The starting design is an 81-residue minibinder that lays its third and fourth helices against a largely loop-built surface of the target, a thioredoxin family protein from Microbacteriaceae. All structures and binding effects here are computed, not measured, and may be mistaken.

Target sequence: MDIELLHIDDCPSWVDTRRRLEAALRATGFGDTPIRLRVVTTGEEAARLRFAGSPTILLDGADLFPGGEPASDVACRVYATPTGLAGLPTTEQLIDAIASRAR

Starting binder: NNLDLDRIERESEGWSADEFRAMLRNMLRRIEETGDPDANFIIDQLREFISDPSTDAEKLRYRLRIMIRVLRRYRRAKARQ

Predicted complex (target, then binder):
């Protein structure tokens, strides 16, 4: 299992996203899986990586939350959560997404 | 929340640092007036950008681009509710 967290500096929610993702990996039995961080700095890089805004989480190269809007430039991502719109997913959303993909 | 994001993006070419910062403040005021709790993460990000005393116009232009894009995404997400 390969986990990558794509982010930009000026979308700061990636710090809390990393923390939640670490907890979700532990809760799903992948606690030893390292999270690789990748800073997106250009629109060319964003397009190449199929970046959907910061933070984007890739599990084995695929967006953990399919249906994210593609970004051809640096952008912050909007997540729909059970409590409303936010700049990052909930820990429960991460757990559910990882468990669903690990099947 | 009557911000014309397409007009702002077009007209912002060549703005000074003060003009970019004034627009970020205007965005903050307009978003705060909506009272929408779904916008709280946007309000937090605008406040952080505005609190930085930078006079670098390119840095402020980059931040305005980020805010225009997140506001477009926010508006699309709201429209789906």
């Amino acid at each position: 299992m390969d986990i990558e967290l794509l982010h930009i500096d000026d979308c700061p929610s990636w710090v809390d996203t990393r923390r939640r993702l670490e907890a979700a990996l532990r809760a799903t039995g992948f606690g030893d899986t390292p999270i690789r961080l990748r800073v997106v700095t250009t629109g060319e890089e964003a397009a190449r990586l199929r970046f959907a805004g910061s933070p984007t989480i890739l599990l084995d190269g695929a967006d953990l939350f399919p249906g994210g809007e593609p970004a051809s430039d640096v952008a912050c991502r909007v997540y729909a959560t059970p409590t409303g719109l936010a700049g990052l997913p909930t820990t429960e959303q991460l757990i559910d997404a990882i468990a669903s993909r690990a099947r | 929340n009557n911000l014309d994001l397409d007009r702002i993006e077009r007209e912002s070419e060549g703005w000074s640092a003060d003009e970019f910062r004034a627009m970020l403040r205007n965005m903050l005021r307009r978003i705060e007036e909506t009272g929408d709790p779904d916008a709280n993460f946007i309000i937090d990000q605008l406040r952080e950008f505005i609190s930085d005393p930078s006079t670098d116009a390119e840095k402020l232009r980059y931040r305005l681009r980020i805010m225009i894009r997140v506001l477009r995404r926010y508006r699309r997400a709201k429209a789906r509710q």

From helix 3, binder F41 rests on target V78, L85, A86 and G87, while F49 meets target D10. Helix 4 sets V70 against target C76 and lines target L85 with Y74, A77 and K78. Its arginines pair with the target's acids: R63 with D10, R65 and R69 with D73, and R73 and R76 with E69. Each variant is compared with the incumbent, the best design so far.

The first mutation is R73E, in helix 4. Binder R73 hydrogen-bonds to the backbone of target A52, E69 and P70, forms a salt bridge with E69 and touches V78. If the binder takes on R73E, its engagement with the target will likely be severely impaired. The glutamate keeps only the V78 contact. Binder I66 gains target C76, but binder R69 loses its links to target D73 and V74. An acid near target E69 probably adds repulsion to the cost of the missing hydrogen bonds.

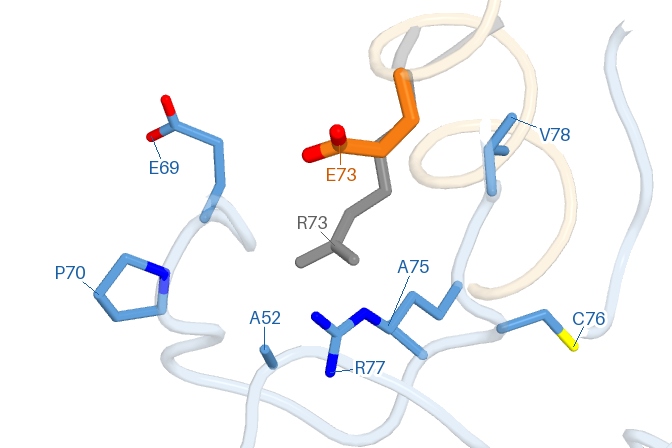
R73E near target A52, E69, P70 and V78, with the old side chain gray, the new one orange and target residues blue. Throughout, dashed lines are the polar contacts of just the one model drawn; the text goes by what most predictions agree on, which may be fewer bonds.

A77E replaces a small helix 4 residue that sits against target L85. The variant is predicted to associate far less readily than the incumbent. The glutamate still touches L85, and binder R73 gains a backbone hydrogen bond to target C76, while binder R76 loses its packing on target E69. Placing a charge against leucine is the likely expense.

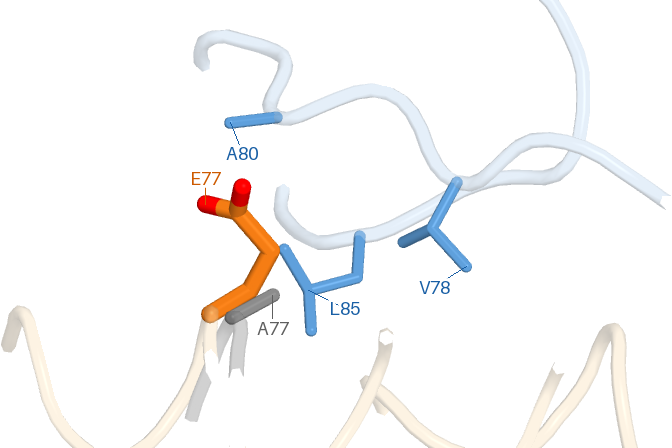
A77E beside target V78, A80 and L85.

V70I enlarges the helix 4 valine that contacts target C76. Applied to this binder, it yields a looser predicted complex. Isoleucine reaches the same cysteine, so the contacts alone do not explain the decline.

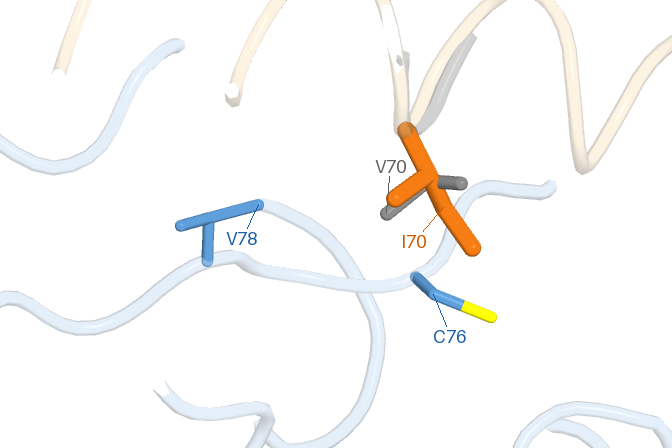
V70I with target C76 and V78.

R73W puts an indole in place of the binder arginine that bonds to the target backbone at A52, E69 and P70. Predicted affinity goes down sharply. No reliable bound arrangement emerges, leaving the new contacts unknown. A rigid ring with a single donor presumably cannot stand in for the branched guanidinium group.

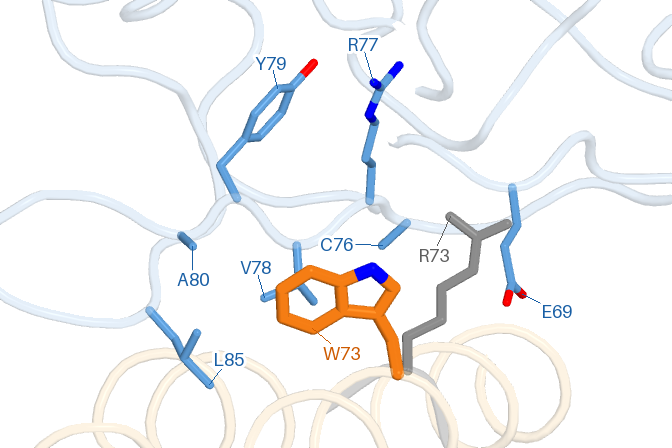
R73W among target E69, C76, V78 and L85.

R73M offers a flexible, uncharged chain at that same backbone-binding position. With this mutation, engagement is expected to be greatly weakened. The binder's placement is again uncertain. Methionine has much of arginine's reach but no side-chain donors, which suggests that length alone is insufficient.

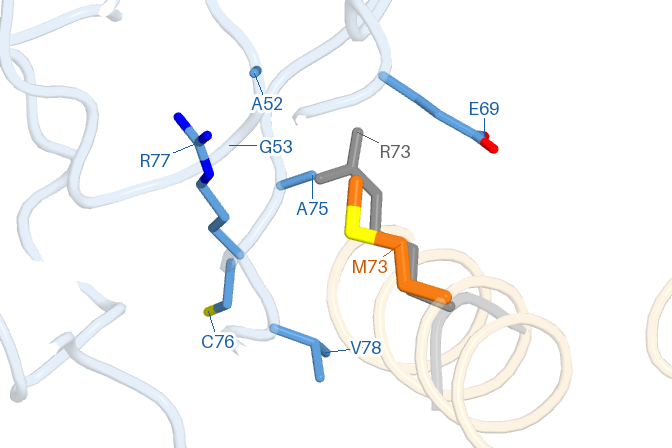
R73M near target A52, G53, E69 and V78.

F41Y adds a hydroxyl to the helix 3 ring lying on target V78, L85, A86 and G87. In the prediction, this variant associates much less readily than the incumbent. It has no trustworthy docked position. One possibility is that this nonpolar patch has neither room nor a hydrogen-bond partner for the hydroxyl.

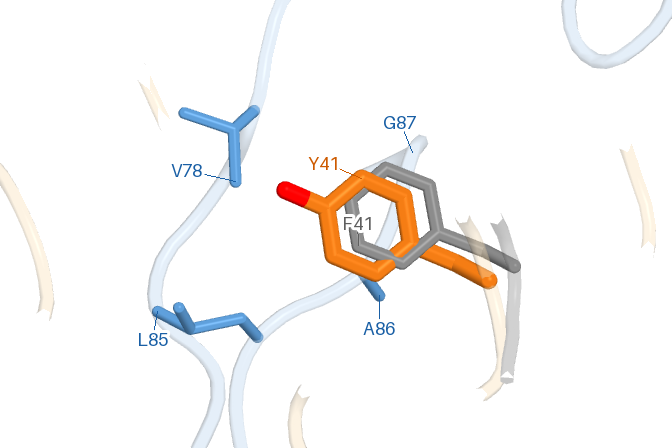
F41Y with target V78, L85, A86 and G87.

V70L changes the binder valine on target C76 to leucine. The mutation yields a binder predicted to be tighter. L70 still meets C76, and binder R73 gives up its contact with target V78, so no new partner accounts for the gain. Leucine branches farther from the backbone than valine or isoleucine, which may suit both the helix and the fit against the cysteine. V70L is carried forward in the new incumbent.

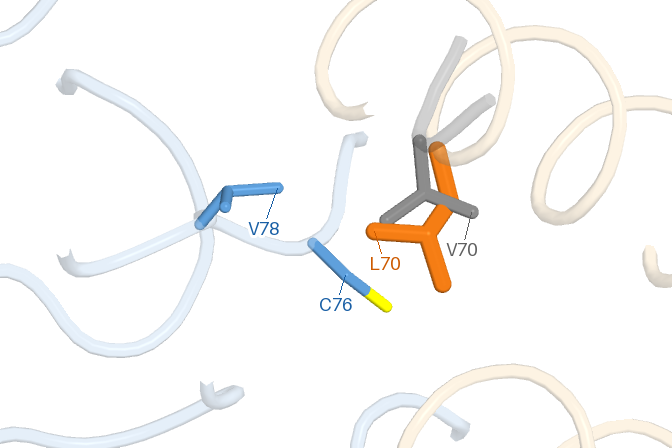
V70L beside target C76 and V78.

D38V removes a helix 3 aspartate that touches target L85 and hydrogen-bonds to its backbone. Computed affinity goes down. Valine retains the packing but cannot make the bond, and binder K78 also leaves L85. New links from binder K59 to target D10 and from binder R73 to the target C76 backbone apparently fail to compensate.

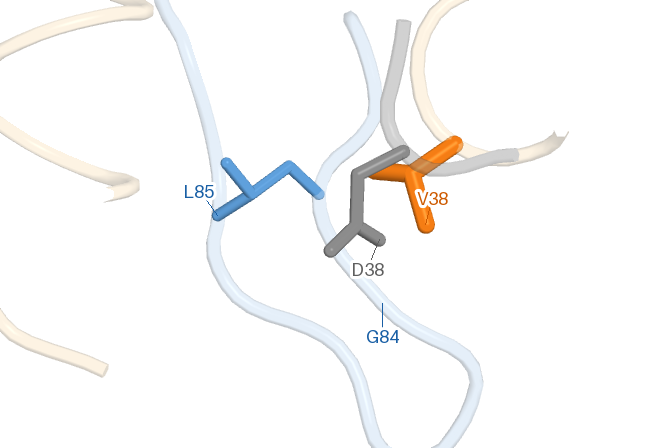
D38V next to target G84 and L85.

F41T exchanges the binder ring covering target V78 and L85 through G87 for a short, polar side chain. If the binder adopts it, engagement will likely suffer badly. The complex cannot be modelled with confidence. Threonine is probably too small to cover the patch, and together with F41Y this points to a need for a sizeable, wholly nonpolar group.

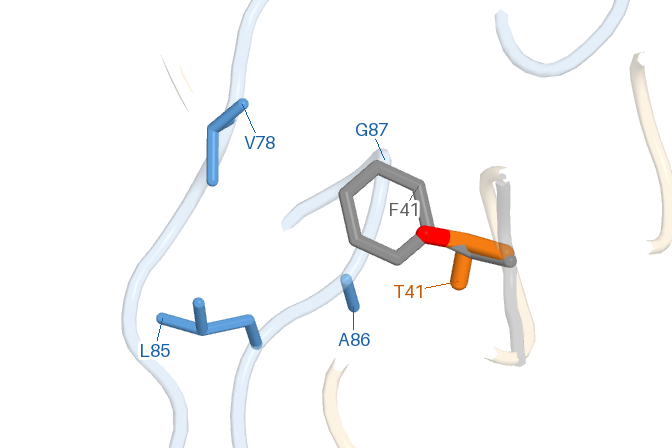
F41T laid onto the earlier design's pose, with target V78, L85, A86 and G87.

R73W comes up again, now alongside L70, where the binder arginine bonds to the backbone of target A52 and E69. The variant is expected to associate far less readily than the incumbent. As before, no dependable pose results, so leucine at position 70 does not seem to make the arginine dispensable.

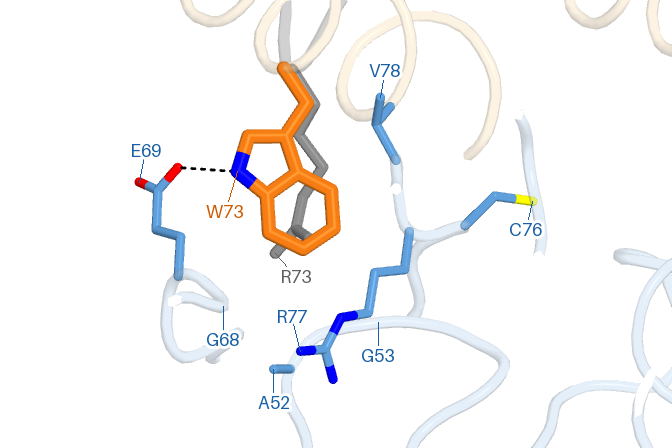
R73W in the L70 binder, near target A52, G53, E69 and V78.

D38I puts a larger hydrophobic residue where the binder aspartate bonds to the backbone of target L85. It yields a much looser binder in the prediction. As with valine, packing on L85 survives, the hydrogen bond and the binder K78 contact disappear, and binder R73 gains the target C76 backbone. Both substitutions suggest that the aspartate's bond matters, though the contacts do not show why isoleucine costs more.

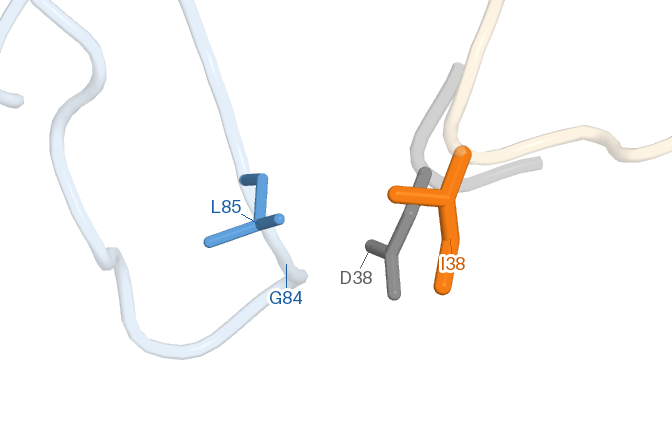
D38I next to target G84 and L85.

R63F replaces the helix 4 arginine that forms a salt bridge with target D10. Predicted affinity falls steeply. The phenylalanine finds no lasting partner, and the binder shifts on the target. The charge pair plausibly holds this end of the helix in register.

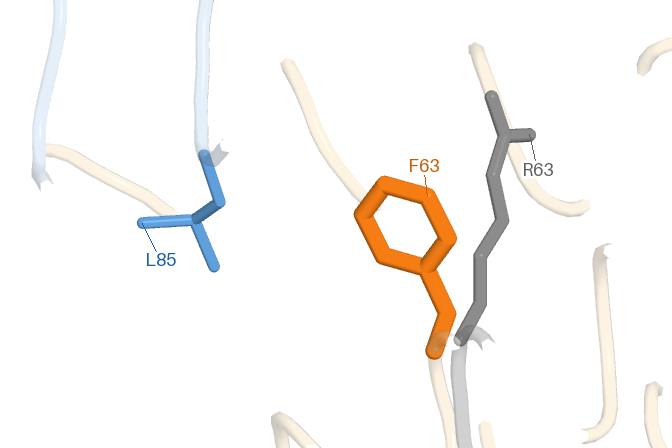
R63F with the old binder laid onto the new pose and target L85 drawn.

F49Y adds a hydroxyl to the helix 3 ring that leans on target D10. If the binder takes on F49Y, its engagement will likely be enhanced. Y49 keeps the packing and hydrogen-bonds to the D10 backbone, while binder E48 gains contact with target P12. The hydroxyl probably helps because it finds a polar partner without sacrificing the ring's contact. F49Y joins V70L in the incumbent.

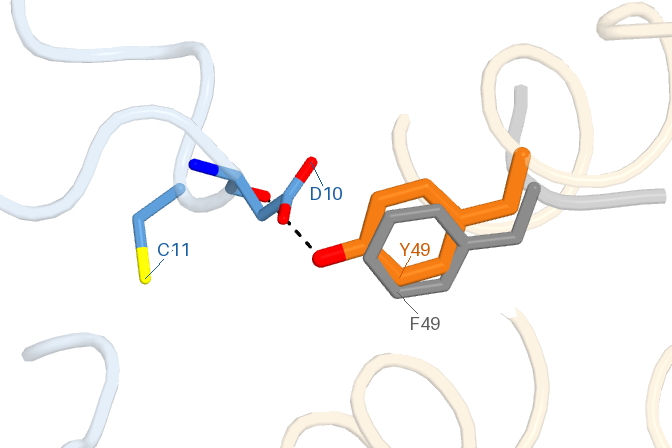
F49Y beside target D10 and C11.

R30E reverses a charge in binder helix 2, at a position with no persistent target contact. The variant is predicted to associate about as readily as the incumbent. E30 likewise stays off the target, which probably explains the indifference. The mutation is not kept.

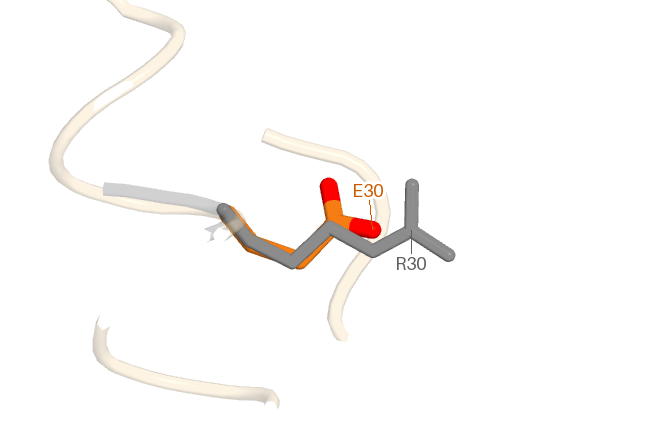
R30E, with no target residue close enough to draw.

T55R lengthens and charges a binder loop residue that has no regular partner on the target. It yields a binder computed to be roughly equivalent to the incumbent. The arginine picks up no stable contact either, suggesting that extra positive charge does little without an acid to pair with. T55 stays.

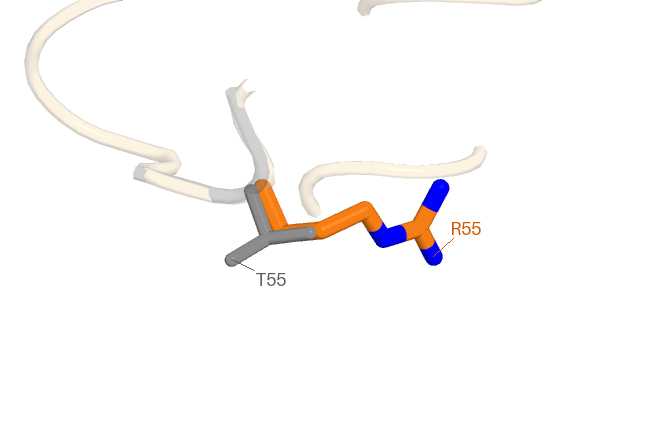
T55R, with no target residue within drawing range.

R73V shortens the binder arginine, which in this incumbent bonds to the backbone of target A52, E69 and P70 and lies along E69. Predicted affinity drops a long way. Valine touches only target V78. Like glutamate, tryptophan and methionine, it presumably cannot rebuild the network of backbone hydrogen bonds.

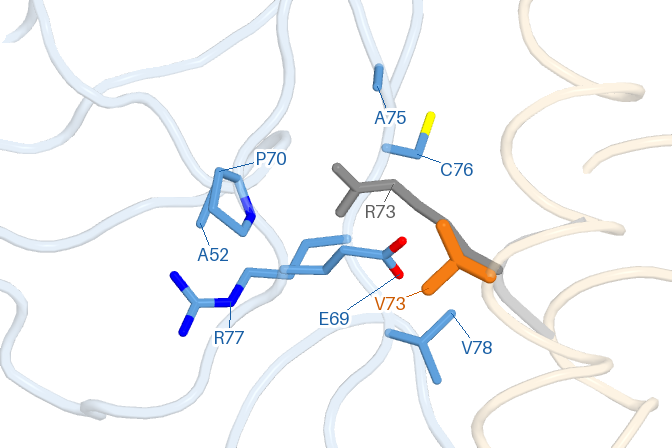
R73V near target A52, E69, P70 and V78.

R65M neutralizes a helix 4 arginine that forms a salt bridge with target D73. With this change, engagement will likely be about preserved. Methionine makes no consistent target contact. Binder R69 also pairs with D73, which may make the lost bridge redundant. The incumbent keeps R65.

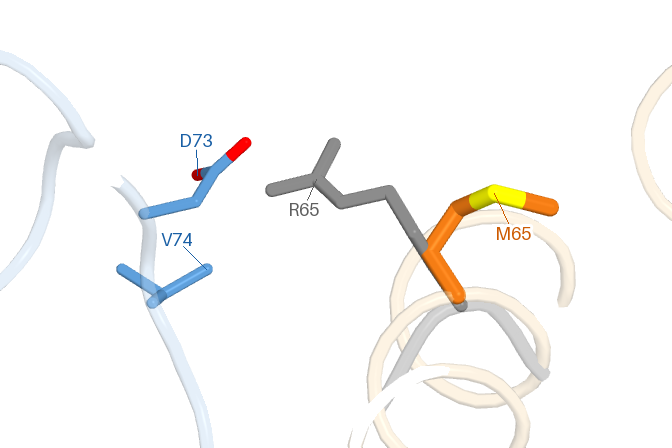
R65M with target D73 and V74.

The best design overall carries V70L and F49Y. It is predicted to bind far better than the start, and its interface is modelled with confidence.

Final binder: NNLDLDRIERESEGWSADEFRAMLRNMLRRIEETGDPDANFIIDQLREYISDPSTDAEKLRYRLRIMIRLLRRYRRAKARQ

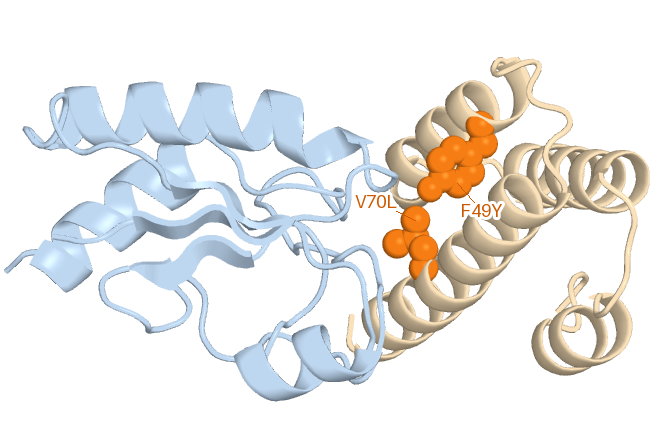
The whole final complex, with the target pale blue, the binder pale orange and the side chains changed by F49Y and V70L as orange spheres.

For this target, the predictions favor a binder that hydrogen-bonds to exposed loop backbone while covering the neighboring nonpolar patch. The polar anchors appear to be binder R73, reaching the backbone of target A52, E69 and P70; binder R63, paired with target D10; and binder D38, bonded to the backbone of target L85. The preferred packing comes from phenylalanine at binder position 41, over target V78 and L85 through G87, and from leucine rather than valine or isoleucine at 70, against target C76. Tyrosine is favored at binder position 49, where its hydroxyl can reach the target D10 backbone.

The predictions argue against replacing the polar anchors with hydrophobic residues, putting an acid at binder position 73 or in place of the small A77, and using tyrosine or threonine at 41. Binder positions 30, 55 and 65 each tolerate the one substitution tried. Similar changes can thus fare very differently in the models: the worth of a hydroxyl or a salt bridge seems to depend on the partner it faces and on whether another residue already does its job.